Designing a minibinder against a SUKH-3 domain-containing protein

The surface that the binder covered on its target, a SUKH-3 domain-containing protein from Actinomycetes, consisted of a short exposed strand, the loops at either end of it, and two neighbouring stretches of helix. It offered backbone groups for hydrogen bonding, a patch of hydrophobic side chains and several charged residues.

The target sequence was: MATHERGHALLAAVGGLSIDPTNRVGPNFHNDEPFNLDPLAAGSGQRALAVEVETVLGGDYFPIGEWLSYSSVFLESRGRVVAAGMGWMWELGPTFEESLELAVCANRPLVCLHSDPGLEPWPS

The starting binder, 63 residues long, was: SRPDRIRLLAPDGTEYEIIIYPDHVRLITRKDGVEVERVDGPNPRQNALNMLLAIVRALLAAV

Every structure and outcome here reflected a computed view of the interface, with nothing measured in a laboratory.

At the start, the binder's first strand ran alongside the target's strand, with binder R5, R7 and L9 making backbone hydrogen bonds to target T22, D20 and S18, respectively. The binder's helix lay across the target's helical residues, including V14, E97, L100 and V104. Each round made one substitution in the working design, meaning the best design found up to that point.

The first round tried L59->P in the binder's helix, where the leucine only grazed target A13, V14 and L17. The variant showed a loss of predicted affinity. The proline rested against target V14 and binder P11 reached target G15, but binder L49 lost target C105. Proline cannot donate a backbone hydrogen bond, so it probably disturbed the end of the helix.

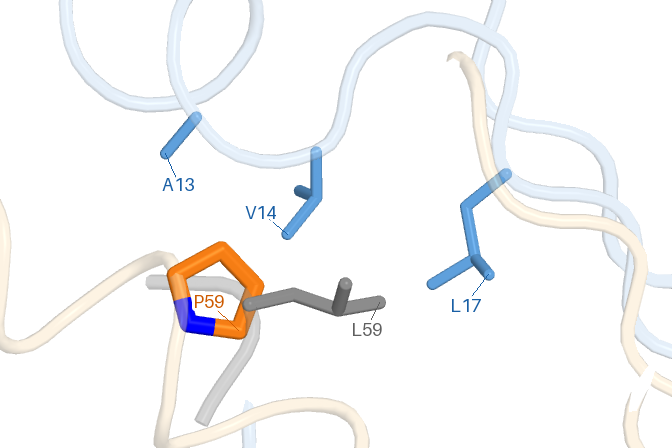
L59->P is shown near target A13, V14 and L17, with the old side chain gray, the new one orange and the target's residues blue. Dashes in these pictures mark polar contacts in a single prediction; the discussion ignores those that don't recur across predictions.

Next came L52->K, at a helix leucine that sat against target I19 and V104. The verdict was greatly reduced binding in the prediction. The lysine kept only the contact with target V104, while binder L49 lost target E101 and binder R45 moved away from the like-charged target R24. Placing a charge in a hydrophobic patch was the likely cost.

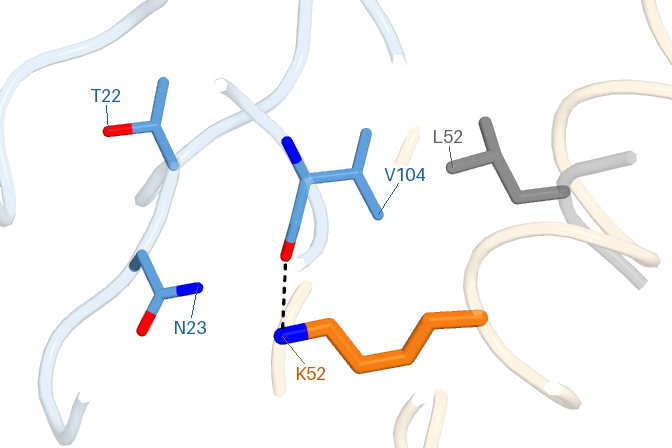
L52->K is shown with target T22, N23 and V104, the old binder laid onto the new pose.

One position along the helix, L53->N replaced a leucine that leaned on target E97. This variant was predicted to be a worse binder than the working design. The asparagine touched target E101 and hydrogen-bonded to it, but that bond apparently did not repay the loss of leucine's nonpolar surface and its preference for helices.

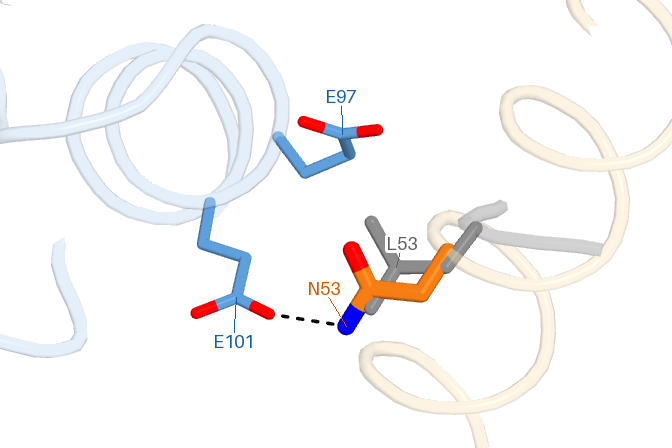
L53->N is shown beside target E97 and E101.

Round four tried R57->Y, at a helix arginine that lay against target E97 and formed a salt bridge with it. The substitution appeared to impair modelled binding severely. No reliable placement of the binder emerged, leaving no new contacts to read, although a neutral tyrosine could not have kept the charge pair.

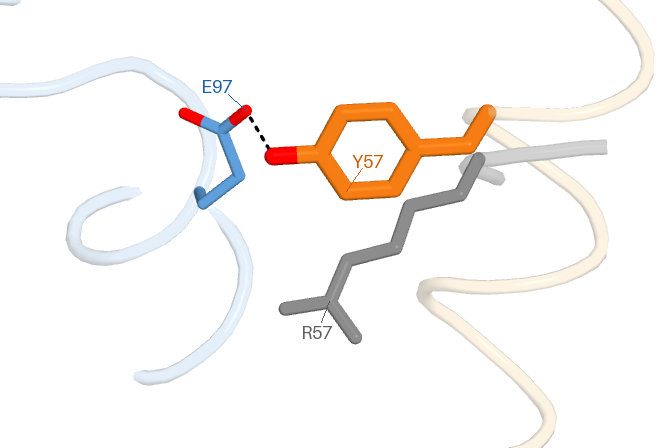
R57->Y is shown with target E97.

At the binder's C-terminus, V63->W changed a valine that touched target A13. The result was a large loss of predicted affinity. The complex could not be modelled with confidence. Perhaps the bulky indole had no room against the target's helix.

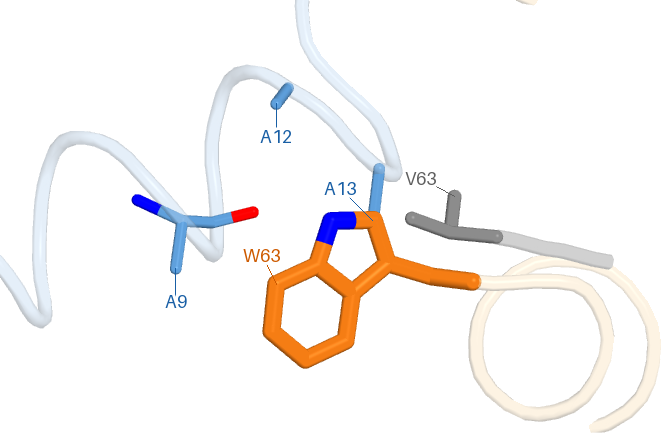
V63->W is shown near target A9, A12 and A13.

In the binder's first strand, L8->M replaced a leucine resting on target I19. Here the verdict was essentially unchanged predicted binding. Methionine kept that contact, and binder P11 picked up target G15. One flexible hydrophobic side chain seemed able to stand in for the other, and the working design kept its leucine.

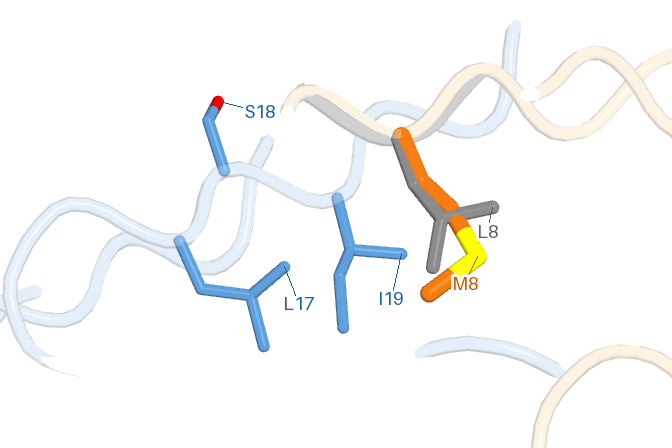
L8->M is shown alongside target L17, S18 and I19.

On the same strand, I6->R replaced an isoleucine that met target V104. The variant was computed to bind far worse than the working design. It had no dependable pose, plausibly because a long, charged side chain was a poor match for this nonpolar part of the interface.

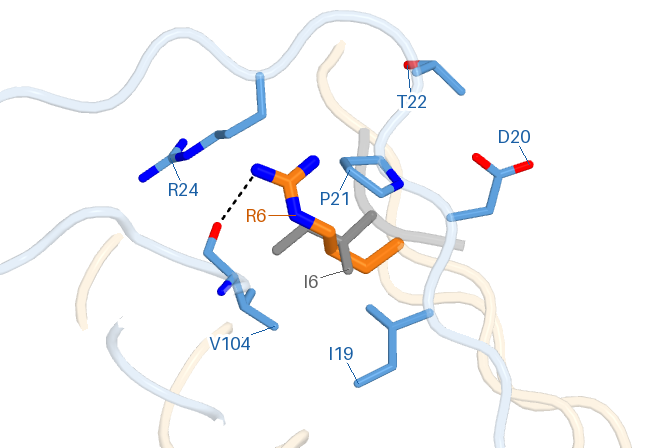
I6->R is shown with target I19 through T22, R24 and V104.

Round eight returned to the binder arginine paired with target E97, this time with R57->N. The substitution appeared to weaken predicted binding. Asparagine made no consistent contact with the target, and binder L49 lost target C105. The new side chain was neutral and probably too short to reach the glutamate.

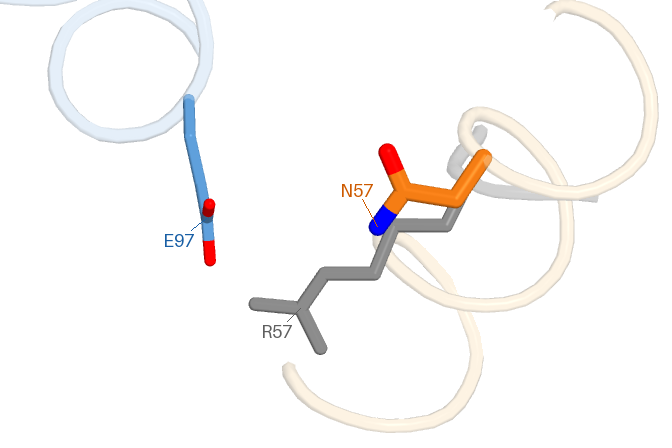
R57->N is shown with target E97.

Then L53->Y put an aromatic ring in place of the helix leucine that lay on target E97. Predicted affinity fell sharply. No trustworthy pose was found, so contacts could not explain the result. Taken with the asparagine variant, it suggested that this position suited a medium-sized aliphatic side chain.

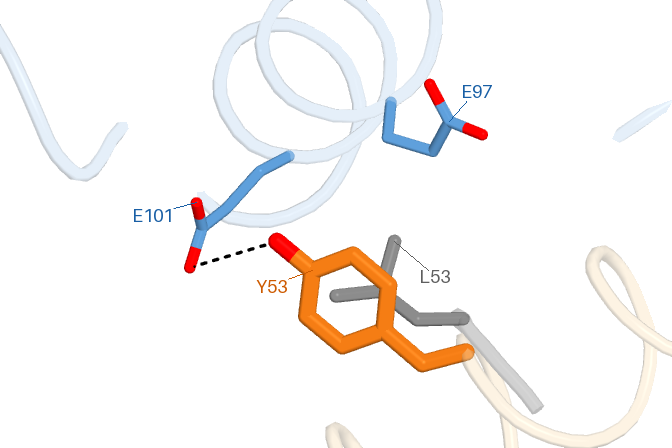
L53->Y is shown beside target E97 and E101.

The same exchange next door, L52->Y, replaced the leucine touching target I19 and V104. The computed verdict was much weaker binding. The binder could not be placed with any certainty. Since lysine had also fared badly, the site probably needed both the size and the nonpolar character of leucine.

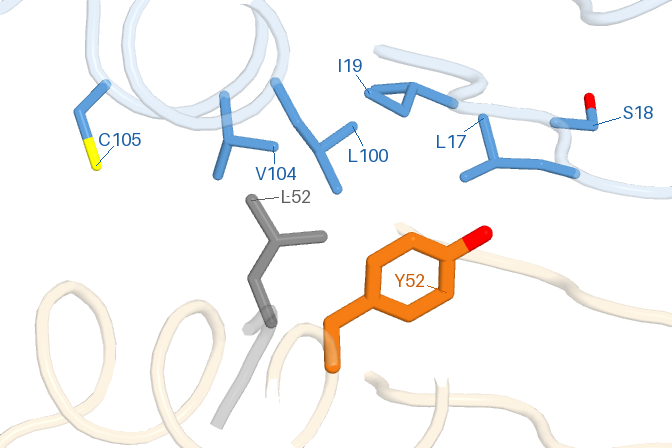
L52->Y is shown among target L17, S18, I19, L100, V104 and C105.

Round eleven tried R57->H at the salt bridge to target E97. This variant was expected to bind less well than the working design. Histidine only brushed the glutamate, and binder L49 lost target C105, although binder P11 gained target G15. Being shorter than arginine and mostly uncharged at neutral pH, histidine was presumably a poor partner for the acid.

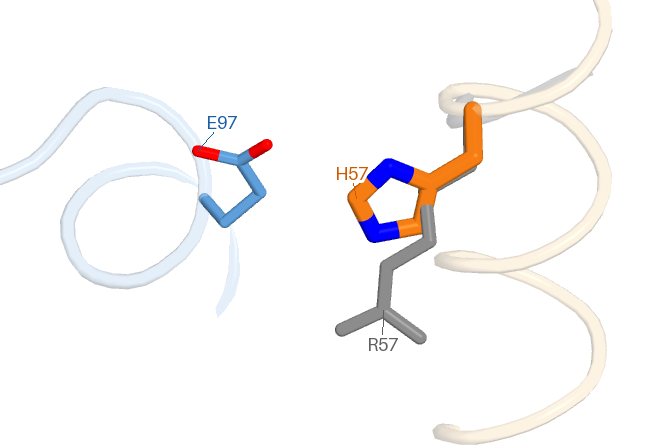
R57->H is shown with target E97.

In the binder's fourth strand, R38->T changed an arginine that had no stable contact with the target. The substitution appeared to improve predicted binding, and it was carried into the working design. Threonine made no stable contact either, so the contacts did not explain the gain. Its preference for strands may have helped the binder's own fold.

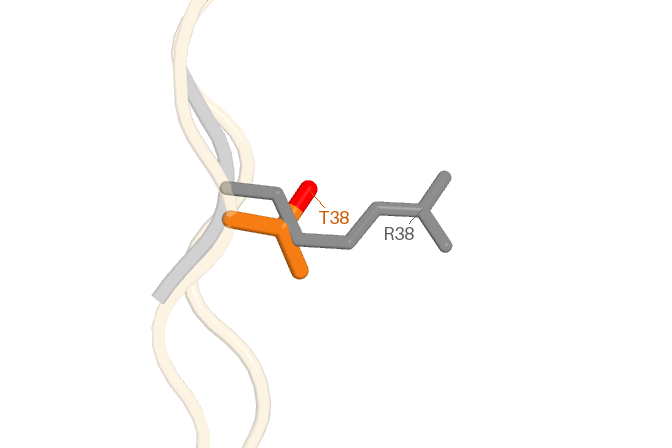
R38->T is shown with no target residue close enough to be drawn.

With binder T38 in place, R57->Y was tried again, removing the arginine that paired with target E97. The variant suffered a large loss of predicted affinity. Once more there was no credible pose, suggesting that the need for arginine had survived the change elsewhere.

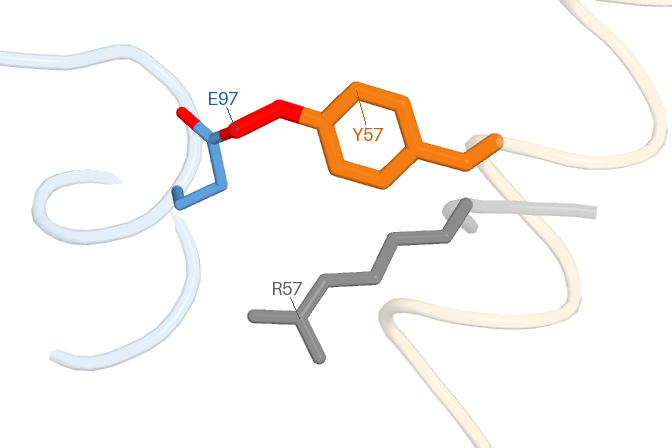
R57->Y, made in the binder carrying T38, is shown with target E97.

Round fourteen made D4->T in the binder's first strand. The aspartate had touched target R24 at the start, and in the working design it lay against target N23 and V25. The verdict was greatly improved predicted binding, and the substitution joined R38->T in the working design.

The threonine rested on target P21 and hydrogen-bonded to its backbone, and the binder shifted. The strand pairing slid by two residues, so that binder R5 took over from binder R7 as the backbone partner of target D20, leaving target T22. Binder I6 moved from target V104 to I19, and binder R2 gained a salt bridge with target D20. The benefit may have come from exchanging a negative charge for a small hydroxyl group able to bond to the target's loop.

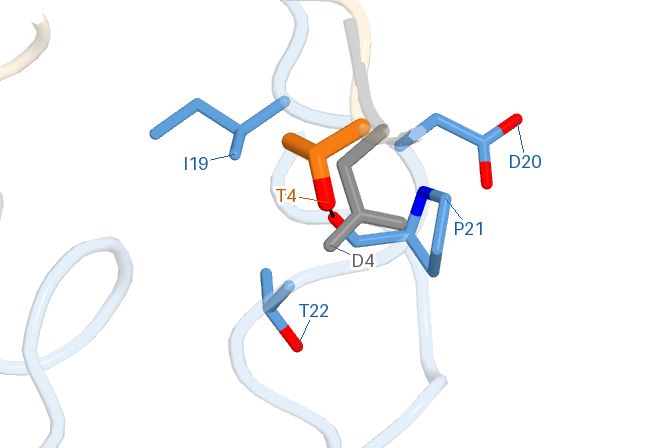
D4->T is shown with target I19, D20, P21 and T22, the old binder laid onto the new pose.

Back in the helix, L60->F replaced a leucine that now sat against target L10 and A13. The variant was predicted to be about as good a binder as the working design, and it was not kept. Phenylalanine touched the same residues, so there seemed to be room for a ring but little reward for it.

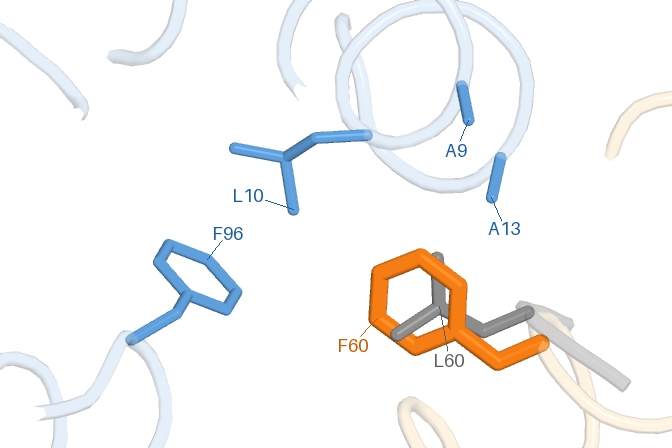
L60->F is shown among target A9, L10, A13 and F96.

The next substitution was L8->I, at a strand leucine that now contacted target L17. It appeared to impair computed binding greatly. Isoleucine met target I19 instead, and the pose shifted. Binder R5 returned from target D20 to T22, binder T4 left target P21 for V25, and binder R2 lost its salt bridge. Methionine had been tolerated here, though in the earlier pose, so isoleucine's branching close to the backbone may have been the difficulty.

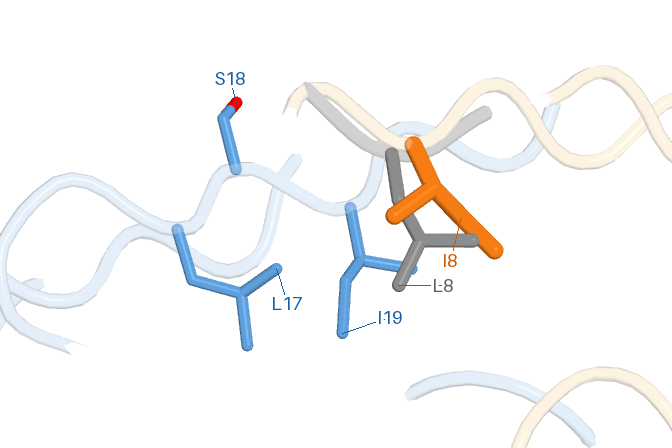
L8->I is shown with target L17, S18 and I19, the old binder laid onto the new pose.

Round seventeen tried T4->S, at the threonine that touched target P21 and bonded to its backbone. Predicted affinity stayed about level, and the working design kept threonine. Serine hydrogen-bonded to the backbone of target N23 and R24 and lay against target V25. The pose shifted, with binder R5 pairing with target T22 again, binder I6 moving from target I19 to V25, and binder R2 trading its salt bridge for a backbone hydrogen bond with target N23.

The earlier strand pairing could therefore do about as well as the newer one, so the pairing alone was unlikely to explain the outcomes of D4->T or L8->I. What serine and threonine shared was a small, neutral side chain that bonded to the target's backbone.

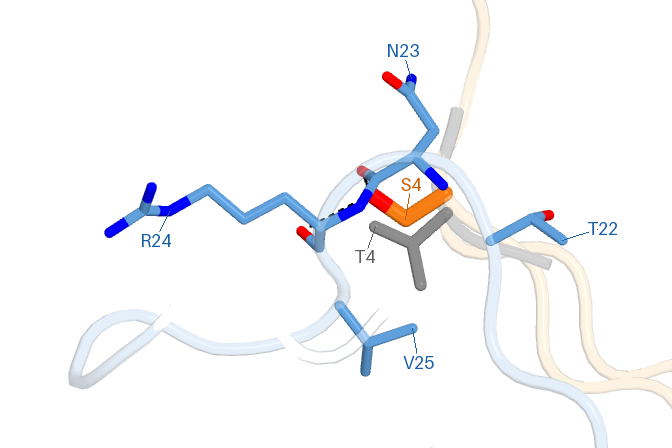
T4->S is shown with target T22, N23, R24 and V25, the old binder laid onto the new pose.

Further along the strand, I6->S replaced the isoleucine resting on target I19. The verdict was sharply reduced binding in the prediction. Serine merely skimmed target S18 and I19, while binder L8 gained target V14 and binder P11 gained target A13. As with arginine at this position, the loss of a hydrophobic contact was the likely cause.

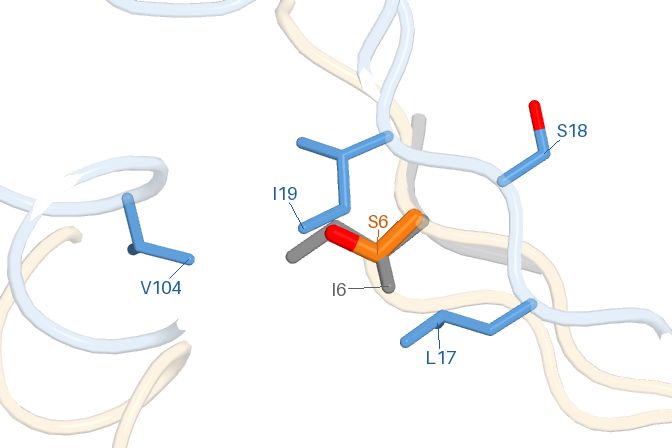
I6->S is shown near target L17, S18, I19 and V104.

Round nineteen made R5->N, at the strand residue whose backbone paired with target D20. The variant was modelled as binding about as well as the working design, which stayed unchanged. Asparagine preserved the pairing, probably because a bond between backbones depended little on the side chain.

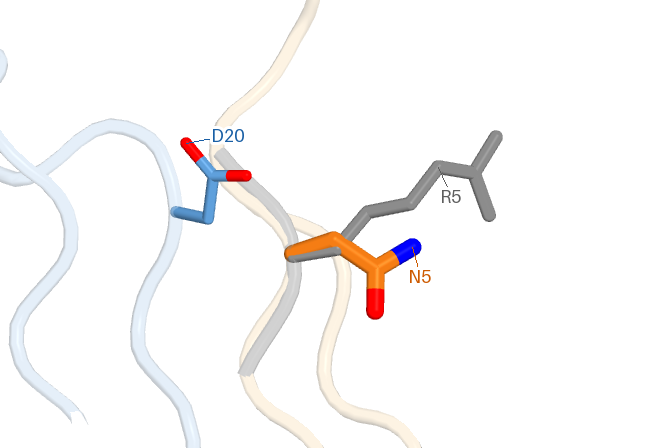
R5->N is shown beside target D20.

The best design overall carried R38->T and D4->T. It was predicted to bind far better than the starting design, and its interface was modelled with confidence.

Its sequence was: SRPTRIRLLAPDGTEYEIIIYPDHVRLITRKDGVEVETVDGPNPRQNALNMLLAIVRALLAAV

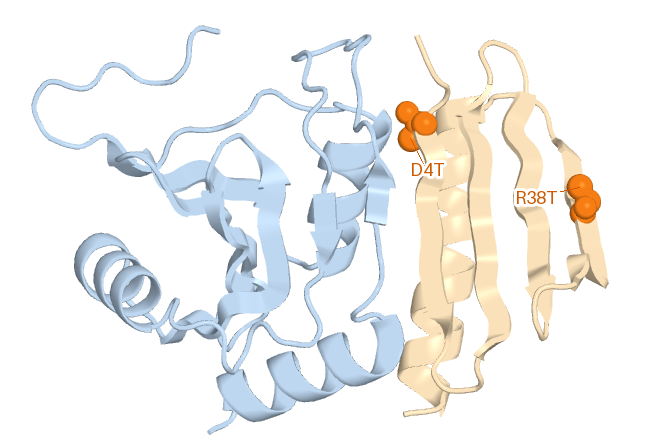
The whole final complex is shown with the target pale blue, the binder pale orange and the side chains changed by D4->T and R38->T as orange spheres.

What the predictions favored against this target was a paired strand backed by a largely hydrophobic helix face. In the best design, binder R5 and R7 bonded through their backbones to target D20 and S18, and binder R2 added a salt bridge to target D20. Binder position 4 did better with threonine or serine than with aspartate, while position 5 accepted asparagine. Binder I6 and L8 covered target I19 and L17. The first of these preferred its hydrophobic side chain to a charged or small polar one, and the second took leucine or, in the earlier pose, methionine, but fared badly as isoleucine. Away from the interface, threonine was preferred to arginine at binder position 38.

On the helix, the predictions favored leucines at binder positions 52 and 53, against target L100, and arginine at position 57 to pair with target E97. Binder position 60 accepted either leucine or phenylalanine. The binder changes to avoid were polar, charged or aromatic replacements for those two central leucines, loss of the arginine's salt bridge, proline at position 59 and a bulky tryptophan at position 63.